A single lysine stands out on the targeted face of transcription elongation factor GreA from *Oscillibacter* sp., because nearly every other charged residue there is acidic. The binder was an antibody Fv, and mutations were tried one design after another, each on the best design so far, called the baseline. All structures and outcomes were computed with a prediction model rather than measured, so real binding may differ.

Target, GreA: MIKTARVITGKSKSGEIGLFDTVEVYFEEDGETQKIQIVTTLRQDAMKGFISKESPVGKALMGHRAGDRVCVEVNPGYSYYVKILAIEKGEDDESLPISTF

Starting binder, VH and VL: VH: DVQLQESGPSLVKPSQTLSLTCSVTGDSITSNAWSWIRKFPGNRLEYMGYVRANGRTVYNPSLKSRISITRDTSKNQYYLDLNSVTTEDTATYYCANTLRGYWGQGTLVTVSA VL: DIVLTQSPATLSVTPGNSVSLSCRASQSVSSALHWYQQKSHESPRLLIKFASELASGIPSRFSGSGSGTDFTLSINSVETEDFGMYFCQQSYSSPKTFGGGTKLEIK

Modelled complex:
């Protein structure tokens, strides 16, 4: 049975952070804003602002909206808060791997 | 409750170093960013700089060669040193955690011969 | 540096009327714009953070709006204790900067 290439595209609900979205985030611990893009783990590059959806930051941001204040839990005993300033909906740059079989 | 208190001299001579202390109670200075802000005569505010939770500092470039912000986590205090002051540095100095709404009462420092 | 231009410089109002104060940024600050009140002989008081979030303990007659470059602080039904200076401040880009202020005074 063949699945289509578009079955797992990262469409998020309007206004909610999803895969491939670019997010402007205020890091309260640093007092600074950064622009990051949520990507798959294979595409992550923290120095370029490509953050895996499975990372502590990525997990914390997924599904949230602009204006939300979210807690990023790095490990037991260490967490910090971020403020979501803006979301730019992203799209798959290239047709992403198709789940086959 | 979180309280901030500035302390230090109210009068400093030109060319000297202005040194201020912020004593913080009710919160840890390692939990987020802590700032120094000054208000000049005429109601102009300047964000001088801040120390992040990890101890790294960010300075206003206009002050970069003269400013130093340090901290002593064991005393829960952080400090401002401003070198080579002139009369243009006369201002009310505040320590603050601005986005949590915590400000010291402010201390007027006059730079005069 | 990001310049924040506040207008008007002075705003005269009769208590009970509503006012709006403007802050315009020289480039986008997204929603990282905050509003403070400072009365004579007092420290600044945080009113609004992140453009529209009311700070703890601030009366609901204060509200903020805007994003990007154009921001507004609104005071519905101004009370006598509201007179004083109002400043906007951006935390989007280093160095953090303040606007020049708006003086709200009794008409």
């Amino acid at each position: 049975m063949i699945k289509t290439a578009r079955v797992i595209t990262g469409k998020s609900k309007s206004g909610e952070i999803g895969l491939f979205d670019t997010v402007e985030v205020y890091f309260e611990e640093d007092g600074e804003t950064q622009k990051i893009q949520i990507v798959t783990t294979l595409r992550q590059d923290a120095m370029k602002g490509f953050i895996s959806k499975e990372s502590p930051v990525g997990k914390a941001l997924m599904g949230h909206r602009a204006g939300d204040r979210v807690c990023v839990e790095v490990n037991p005993g260490y967490s910090y808060y971020v403020k979501i300033l803006a979301i730019e909906k992203g799209e798959d740059d290239e047709s992403l791997p198709i789940s086959t079989f | 409750d979180v309280q901030l208190q500035e302390s230090g001299p109210s009068l400093v001579k030109p060319s000297q170093t202005l040194s201020l202390t912020c004593s913080v109670t009710g919160d840890s200075i390692t939990s987020n960013a802590w700032s120094w802000i000054r208000k000049f005569p005429g109601n102009r505010l300047e964000y001088m700089g801040y120390v992040r939770a990890n101890g790294r500092t960010v300075y206003n470039p206009s002050l970069k060669s003269r400013i130093s912000i340090t901290r002593d986590t064991s005393k829960n205090q952080y400090y401002l040193d401003l070198n080579s002051v002139t009369t243009e540095d006369t201002a009310t100095y505040y320590c603050a955690n601005t986005l949590r709404g915590y400000w010291g009462q402010g201390t007027l420092v006059t730079v005069s011969a | 540096d990001i310049v924040l231009t506040q207008s008007p410089a002075t705003l005269s109002v009769t208590p009970g009327n509503s006012v709006s104060l403007s802050c315009r940024a020289s480039q986008s600050v997204s929603s990282a714009l905050h509003w403070y009140q400072q009365k004579s002989h007092e420290s600044p008081r945080l009113l609004i953070k992140f453009a529209s979030e009311l700070a703890s303990g601030i009366p609901s007659r204060f509200s903020g709006s805007g994003s990007g470059t154009d921001f507004t602080l609104s005071i519905n039904s101004v009370e006598t204790e509201d007179f004083g200076m109002y400043f906007c401040q951006q935390s989007y880009s280093s160095p953090k900067t303040f606007g020049g202020g708006t003086k709200l005074e009794i008409k």

Residues are numbered sequentially along each chain, not by an antibody scheme. The lysine is Lys83 of the target. Near it lie Tyr26 and Leu85, which offer greasy surface, and Glu24 and Thr33, which offer polar groups. The loop Glu28-Glu29-Asp30, followed by Gly31 and Glu32, forms the acidic side. In the starting model, VL covered mainly the first group and VH mainly the acidic stretch.

**Design 1: VL Y92L**

The VL mutation Y92L, in CDR-L3, was predicted to impair binding. In the baseline, Tyr92 hydrogen-bonded to target Glu24 and packed against Glu24 and Thr33. With leucine, the model gave no placement that could be trusted, so the new contacts are unknown. A likely reason is that leucine is neither aromatic nor able to hydrogen-bond through its side chain, a poor match for a glutamate. The starting design remained the baseline.

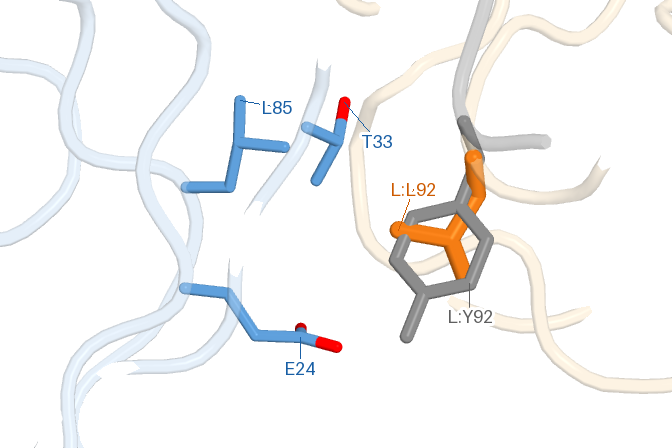
VL Y92L near target Glu24, Thr33 and Leu85, with the old side chain in gray, the new one in orange and the target's residues in blue. Each close-up shows one of several predicted models, with close polar atoms joined by dashes; some don't hold up in repeat predictions, and the text doesn't count them.

**Design 2: VL K96S**

The VL mutation K96S, also in CDR-L3, ranked far worse. Lys96 had used its side chain to hydrogen-bond to the backbone of target Gly31. Serine left the interface without a reliable predicted pose. Serine is much shorter and carries no positive charge, which probably suits this acidic neighborhood less well. The baseline was unchanged.

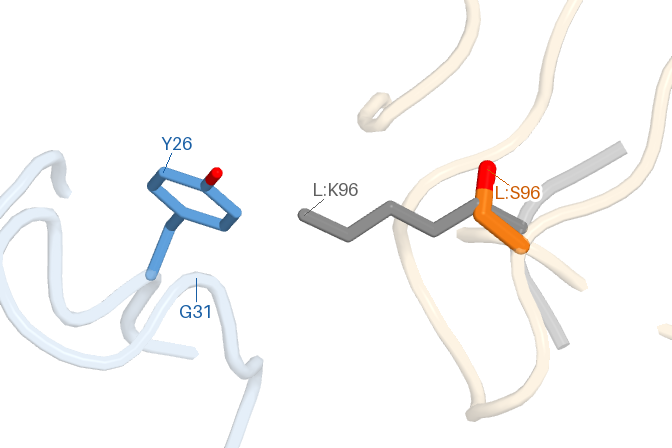
VL K96S beside target Tyr26 and Gly31.

**Design 3: VL S30D/F50Y**

The VL pair S30D/F50Y, in CDR-L1 and CDR-L2, was far inferior by the score. Ser30 had hydrogen-bonded to target Glu24 and packed on Leu85, while Phe50 had packed on Tyr26, Lys83 and Leu85. The variant's pose was too uncertain to read contacts from. Aspartate would bring a negative charge toward Glu24, a plausible source of repulsion, but this design alone could not divide the blame between the two mutations. Neither was carried forward.

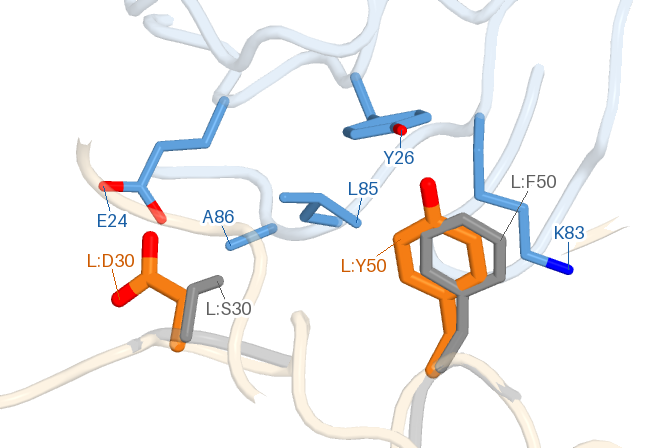
VL S30D/F50Y laid onto the earlier design's pose, with target Glu24, Tyr26, Lys83, Leu85 and Ala86.

**Design 4: VL F50Y**

The VL mutation F50Y, now on its own, was predicted to be very harmful. It was therefore enough by itself to cause a large loss, although what S30D added remained unknown. Phe50 had filled a mostly greasy spot formed by target Tyr26, Leu85 and Lys83. Tyrosine keeps the ring but adds a polar hydroxyl, which may be unwelcome there. With no dependable pose, that stayed a guess, and Phe50 was kept.

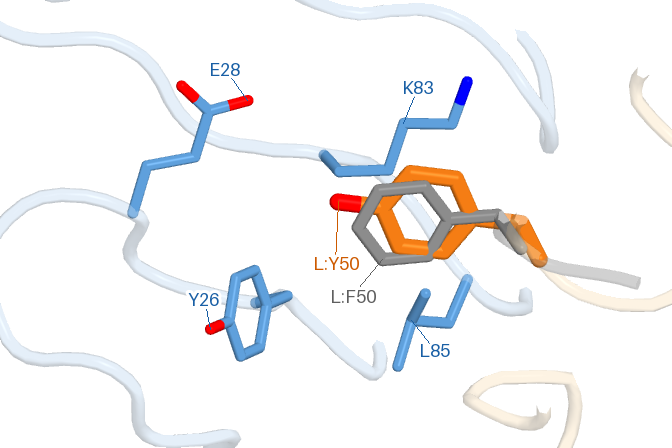
VL F50Y near target Tyr26, Glu28, Lys83 and Leu85.

**Design 5: VH Y50M**

The VH mutation Y50M, in CDR-H2, was predicted to be harmless, with binding about the same. Tyr50 had hydrogen-bonded to the backbone of target Gly31 and to Glu32. Methionine gave up both bonds but packed on the same two residues, and the backbone-to-backbone bond between VH Ala53 and Glu29 also disappeared from the model. Packing by the long methionine side chain may have made up for the lost polar contacts. Without a gain, the baseline kept Tyr50.

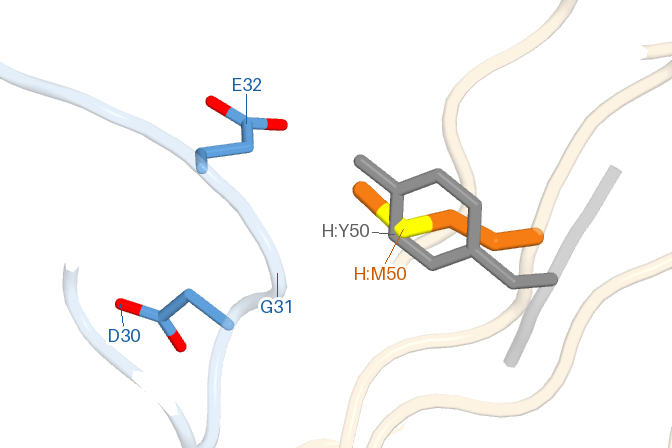
VH Y50M facing target Asp30, Gly31 and Glu32.

**Design 6: VL E53D**

The VL mutation E53D, in CDR-L2, was predicted to bind more tightly. Glu53 had formed a salt bridge with target Lys83, and Asp53, one carbon shorter, formed it too. Either acid suits a lysine, so the local contacts do not explain the gain. The only other recorded change was new packing of VH Tyr50 on Glu32, across the interface. E53D was carried forward into a new baseline.

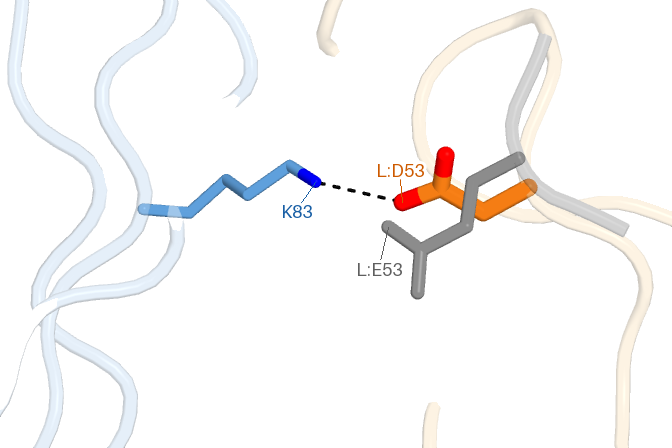
VL E53D and its partner, target Lys83.

**Design 7: VH N32H/VL Y92H**

The pair VH N32H, in CDR-H1, and VL Y92H, in CDR-L3, ranked about level with the baseline. VH Asn32 had only grazed target Glu28 and Glu29, and His32 kept just a slight touch on Glu29. At VL position 92, histidine lost tyrosine's hydrogen bond to Glu24 and kept only marginal contact with Glu24 and Thr33. Histidine is still aromatic and polar, which may have softened the change, but one mutation could also have offset the other. Neither was adopted.

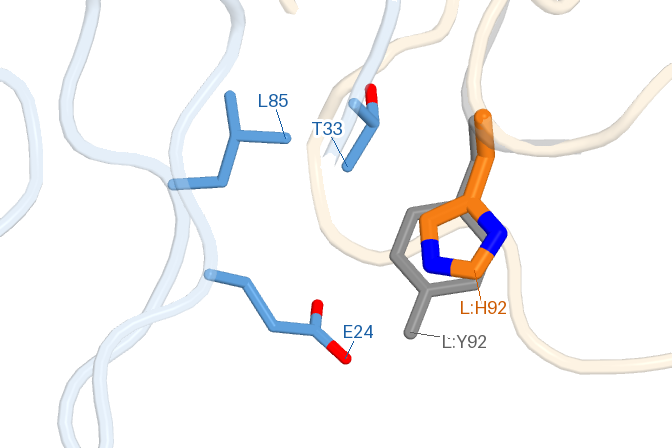
VL Y92H near target Glu24, Thr33 and Leu85.

**Design 8: VL S91D**

The VL mutation S91D, in CDR-L3, was far superior by the score. Ser91 had made a hydrogen bond from its backbone to target Thr33. Asp91 instead hydrogen-bonded to Tyr26 and packed on it. Elsewhere, VH Tyr50 gained a hydrogen bond to the backbone of Asp30 and packing on Gly31 while losing its packing on Glu32, and VH Leu99 now packed on Glu28. The new contact with Tyr26 probably contributed, though the wider rearrangement may matter as much. S91D joined E53D in the baseline.

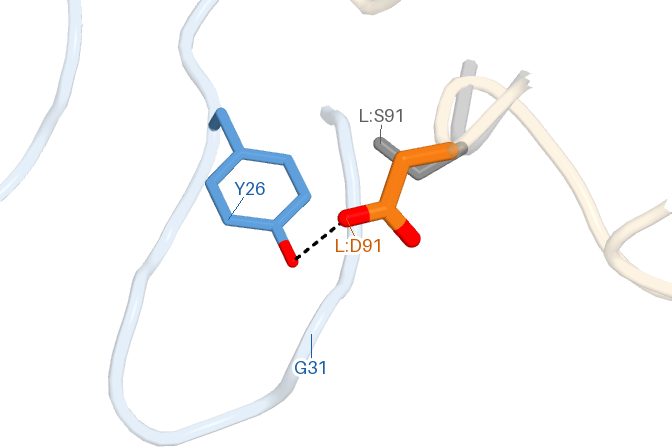
VL S91D near target Tyr26 and Gly31.

**Design 9: VH S31T**

The VH mutation S31T, in CDR-H1, was predicted to leave binding essentially unchanged. Ser31 had made only marginal contact with target Glu29, and Thr31 had no lasting contact with the target at all. Threonine is only slightly larger and similarly polar, so a small effect at this edge is unsurprising. The baseline kept Ser31.

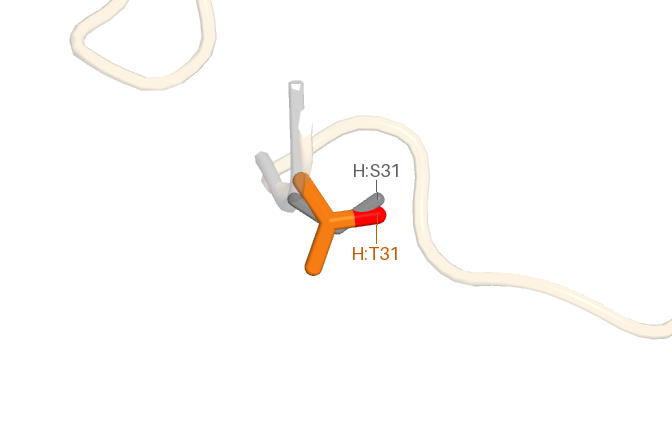
VH S31T, with no target residue close enough to be drawn.

**Design 10: VL A32Y**

The VL mutation A32Y, in CDR-L1, was predicted to bind far more weakly. Ala32 was a small residue packed on target Leu85. Tyrosine is much bulkier, and the model no longer produced a pose worth trusting. The likeliest reason is size: a large ring had to fit where a methyl group had been. Ala32 was retained.

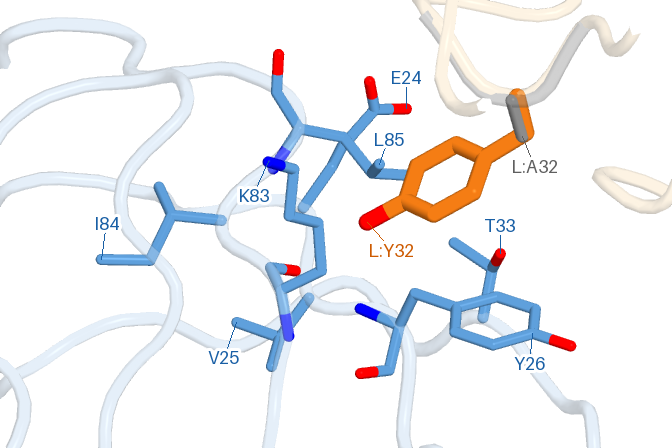
VL A32Y laid onto the earlier design's pose, among target Glu24, Val25, Tyr26, Thr33, Lys83, Ile84 and Leu85.

**Design 11: VL Y92D**

The VL mutation Y92D, in CDR-L3, ranked far worse. By this stage, Tyr92 hydrogen-bonded to target Glu24, packed on Glu24, Thr33 and Leu85, and made a backbone hydrogen bond to Thr33. Asp92 lost these contacts and placed a negative charge close to Glu24, while VL Ala32 lost its packing on Leu85. Repulsion between the two acids, together with the missing aromatic ring, is a reasonable explanation. The baseline was unchanged.

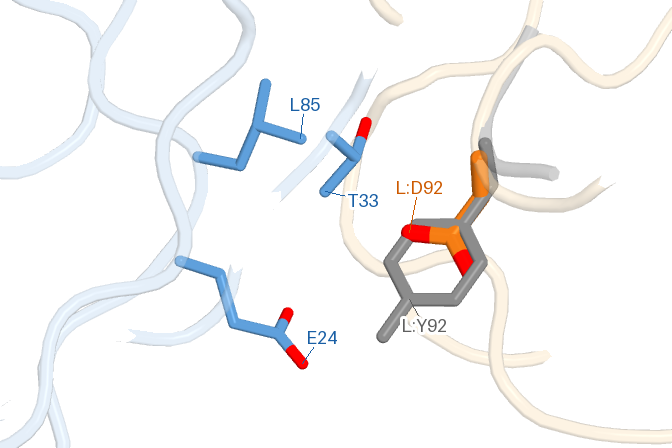
VL Y92D near target Glu24, Thr33 and Leu85.

**Design 12: VH N32G/R52K**

The VH pair N32G/R52K, in CDR-H1 and CDR-H2, was predicted to improve binding. Asn32 had only brushed target Glu28 and Glu29, whereas Gly32 made a backbone hydrogen bond to Glu29. Arg52 had packed on Asp30 and bridged to Glu32. Lys52 kept both contacts and also packed on Glu32. In addition, VH Arg100 gained a salt bridge with Glu29. Extra contact with the acidic loop may account for the gain, but the two mutations were never separated. Both entered the baseline, alongside VL E53D and S91D.

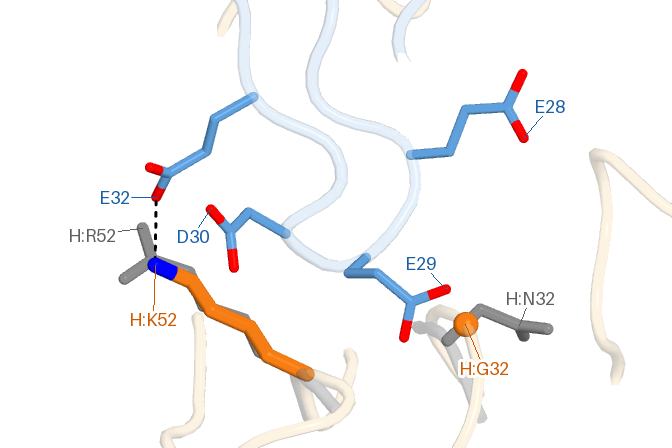
VH N32G/R52K along target Glu28, Glu29, Asp30 and Glu32.

**Design 13: VL S31D/Y92N**

The VL pair S31D/Y92N, in CDR-L1 and CDR-L3, was predicted to be very harmful. Position 31 touched target Leu85 only lightly, both before and after. Asn92 lost tyrosine's bonds to Glu24 and Thr33 and kept just faint contact with Thr33 and Leu85. On the VH side, Tyr50 lost its packing on Asp30, Lys52 its packing on Glu32, and Arg100 its salt bridge with Glu29. The smaller, non-aromatic Asn92 may have contributed, but the share due to each mutation is unresolved. Neither was kept.

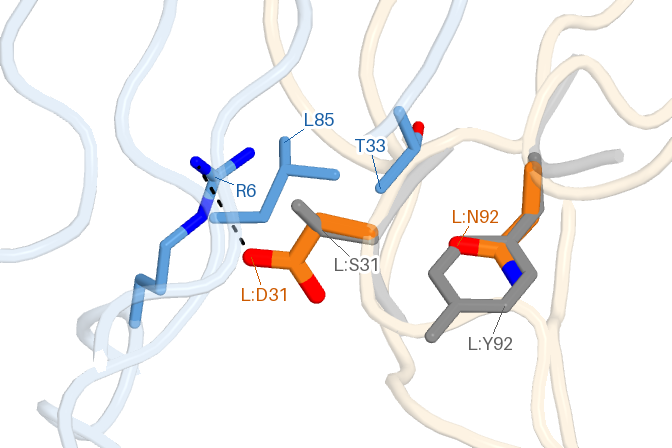
VL S31D/Y92N, with the old binder laid onto the new pose, near target Arg6, Thr33 and Leu85.

**Design 14: VL D91V**

The VL mutation D91V, in CDR-L3, was predicted to be harmless, ranking about even with the baseline. Asp91 had hydrogen-bonded to target Tyr26 and packed on it. Val91 lost the hydrogen bond but kept the packing. Contact with the tyrosine may therefore matter more here than the acid's charge. With nothing gained, Asp91 stayed.

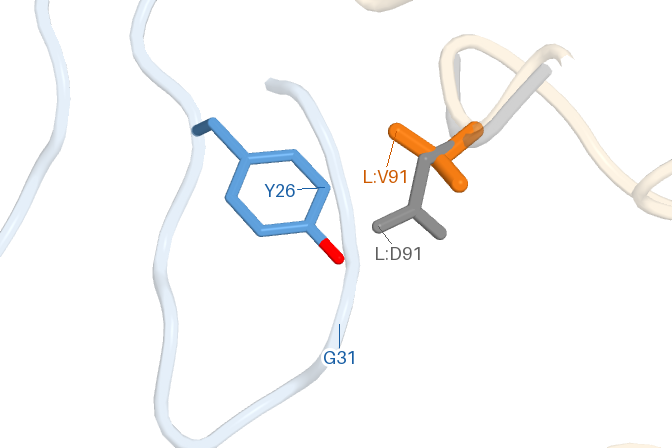
VL D91V near target Tyr26 and Gly31.

**Design 15: VH T30I/R100N**

The VH pair T30I/R100N, in CDR-H1 and CDR-H3, was neither superior nor inferior by the score. Position 30 only skimmed target Glu29 with either residue. Asn100, shorter and uncharged, lost arginine's salt bridge with Glu29 and had no stable target contact, and Lys52 lost its packing on Glu32. The salt bridge may be worth little in the prediction, unless T30I masked its loss. The baseline was left as it was.

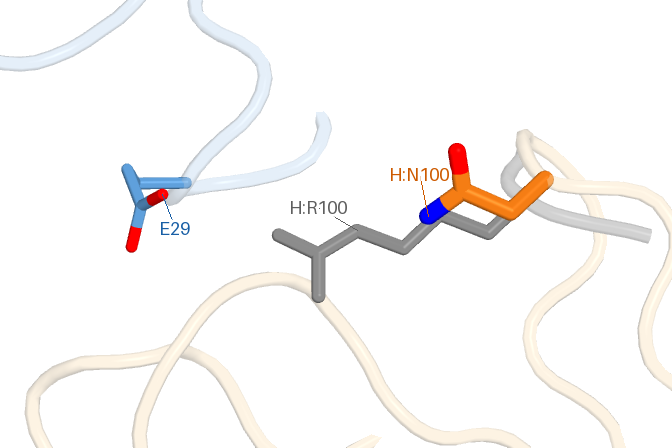
VH R100N near target Glu29.

**Design 16: VH Y50T**

The VH mutation Y50T, in CDR-H2, ranked worse. Tyr50 had hydrogen-bonded to the backbone of target Asp30 and Gly31 and packed on both. Thr50 made only slight contact with Asp30, and VL Tyr92 lost its backbone hydrogen bond to Thr33. Threonine is probably too small to cover the surface that tyrosine, or the longer methionine tried earlier, could reach. Tyr50 was kept.

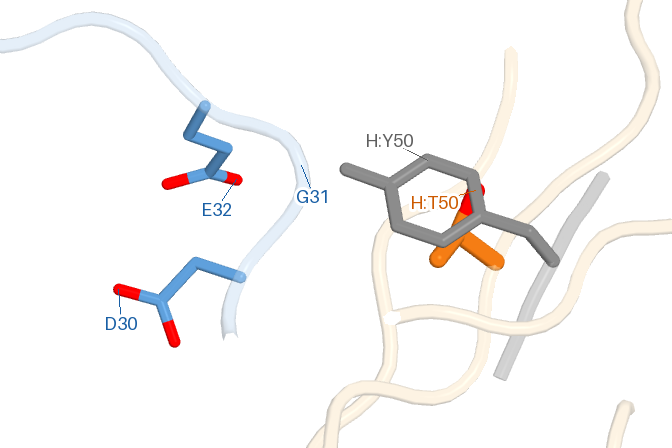
VH Y50T near target Asp30, Gly31 and Glu32.

**Design 17: VH A33G/VL Y92N**

The pair VH A33G, in CDR-H1, and VL Y92N, in CDR-L3, was predicted to impair binding. VH Ala33 had only a glancing contact with target Glu28, which Gly33 lost. VL Asn92 hydrogen-bonded to Thr33 but gave up tyrosine's bond to Glu24 and its packing. VH Gly32 also lost its backbone bond to Glu29, and VH Tyr50 its packing on Asp30. The loss of aromatic surface at VL 92 is a plausible cause, but A33G cannot be excluded. Both were dropped.

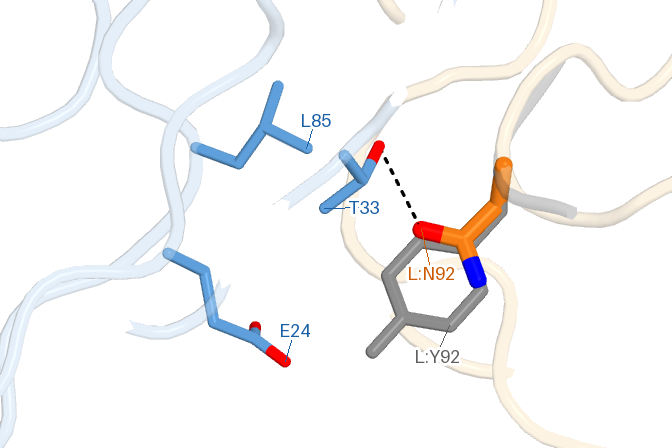
VL Y92N near target Glu24, Thr33 and Leu85.

**Design 18: VH A53G**

The VH mutation A53G, in CDR-H2, was predicted to make no real difference. Ala53 had packed on target Glu29 and shared a backbone-to-backbone hydrogen bond with it. Gly53 kept that bond but lost the packing, while VH Ser31 gained a hydrogen bond to Glu29. Removing one methyl group was a small change, and the new bond may have balanced it. Ala53 remained.

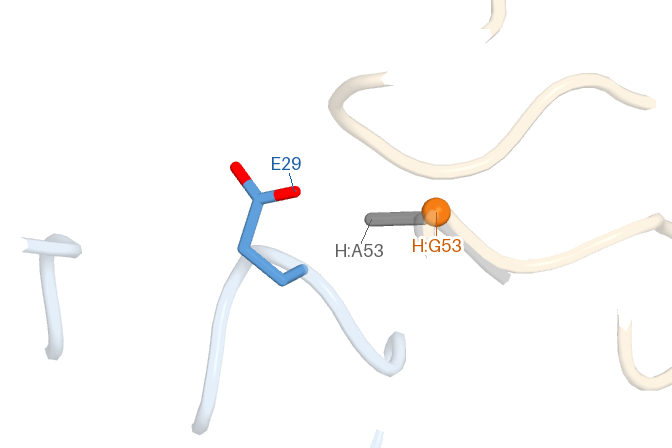
VH A53G beside target Glu29.

**The best design and what the target favors**

The overall best was the baseline set by design 12, carrying VH N32G/R52K and VL E53D/S91D. It was predicted to bind far more tightly than the starting design.

Final binder, VH and VL: VH: DVQLQESGPSLVKPSQTLSLTCSVTGDSITSGAWSWIRKFPGNRLEYMGYVKANGRTVYNPSLKSRISITRDTSKNQYYLDLNSVTTEDTATYYCANTLRGYWGQGTLVTVSA VL: DIVLTQSPATLSVTPGNSVSLSCRASQSVSSALHWYQQKSHESPRLLIKFASDLASGIPSRFSGSGSGTDFTLSINSVETEDFGMYFCQQDYSSPKTFGGGTKLEIK

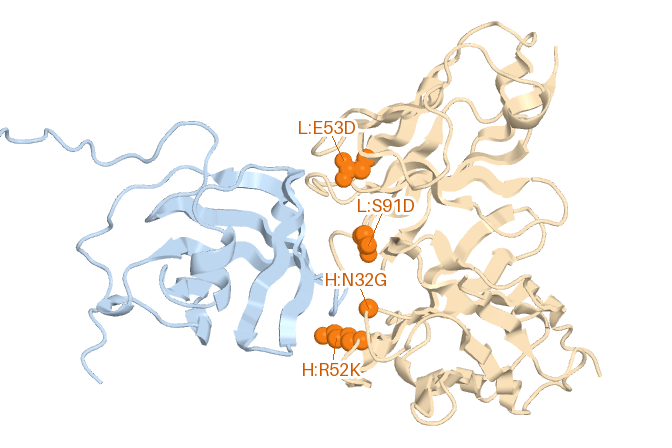
The whole final complex, with the target in pale blue, the binder in pale orange and the side chains that differ from the start as orange spheres.

On the VL side, the predictions favored a purely greasy aromatic at 50, against Tyr26, Lys83 and Leu85, and a small residue at 32, beside Leu85. Position 53 called for an acid to pair with Lys83, with aspartate ranking above glutamate. Position 92 favored tyrosine near Glu24 and Thr33. Leucine and aspartate each did harm there alone, asparagine appeared only in losing pairs, and histidine was tolerated in a pair. Position 91 favored a side chain that contacts Tyr26, whether aspartate or valine, and position 96 favored lysine over serine near Gly31.

On the VH side, position 50 favored a side chain long enough to cover Asp30, Gly31 or Glu32. Tyrosine and methionine were about equal on the starting design, and threonine was worse later. A basic residue at 52 suited Asp30 and Glu32, and glycine at 32 allowed a backbone bond to Glu29, though the benefit of lysine and glycine was seen only in combination. Positions 31 and 53 tolerated small changes.

The main things to avoid, by these predictions, are an added acid near Glu24, a polar hydroxyl on the VL 50 ring, bulk at VL 32, and loss of the lysine at VL 96.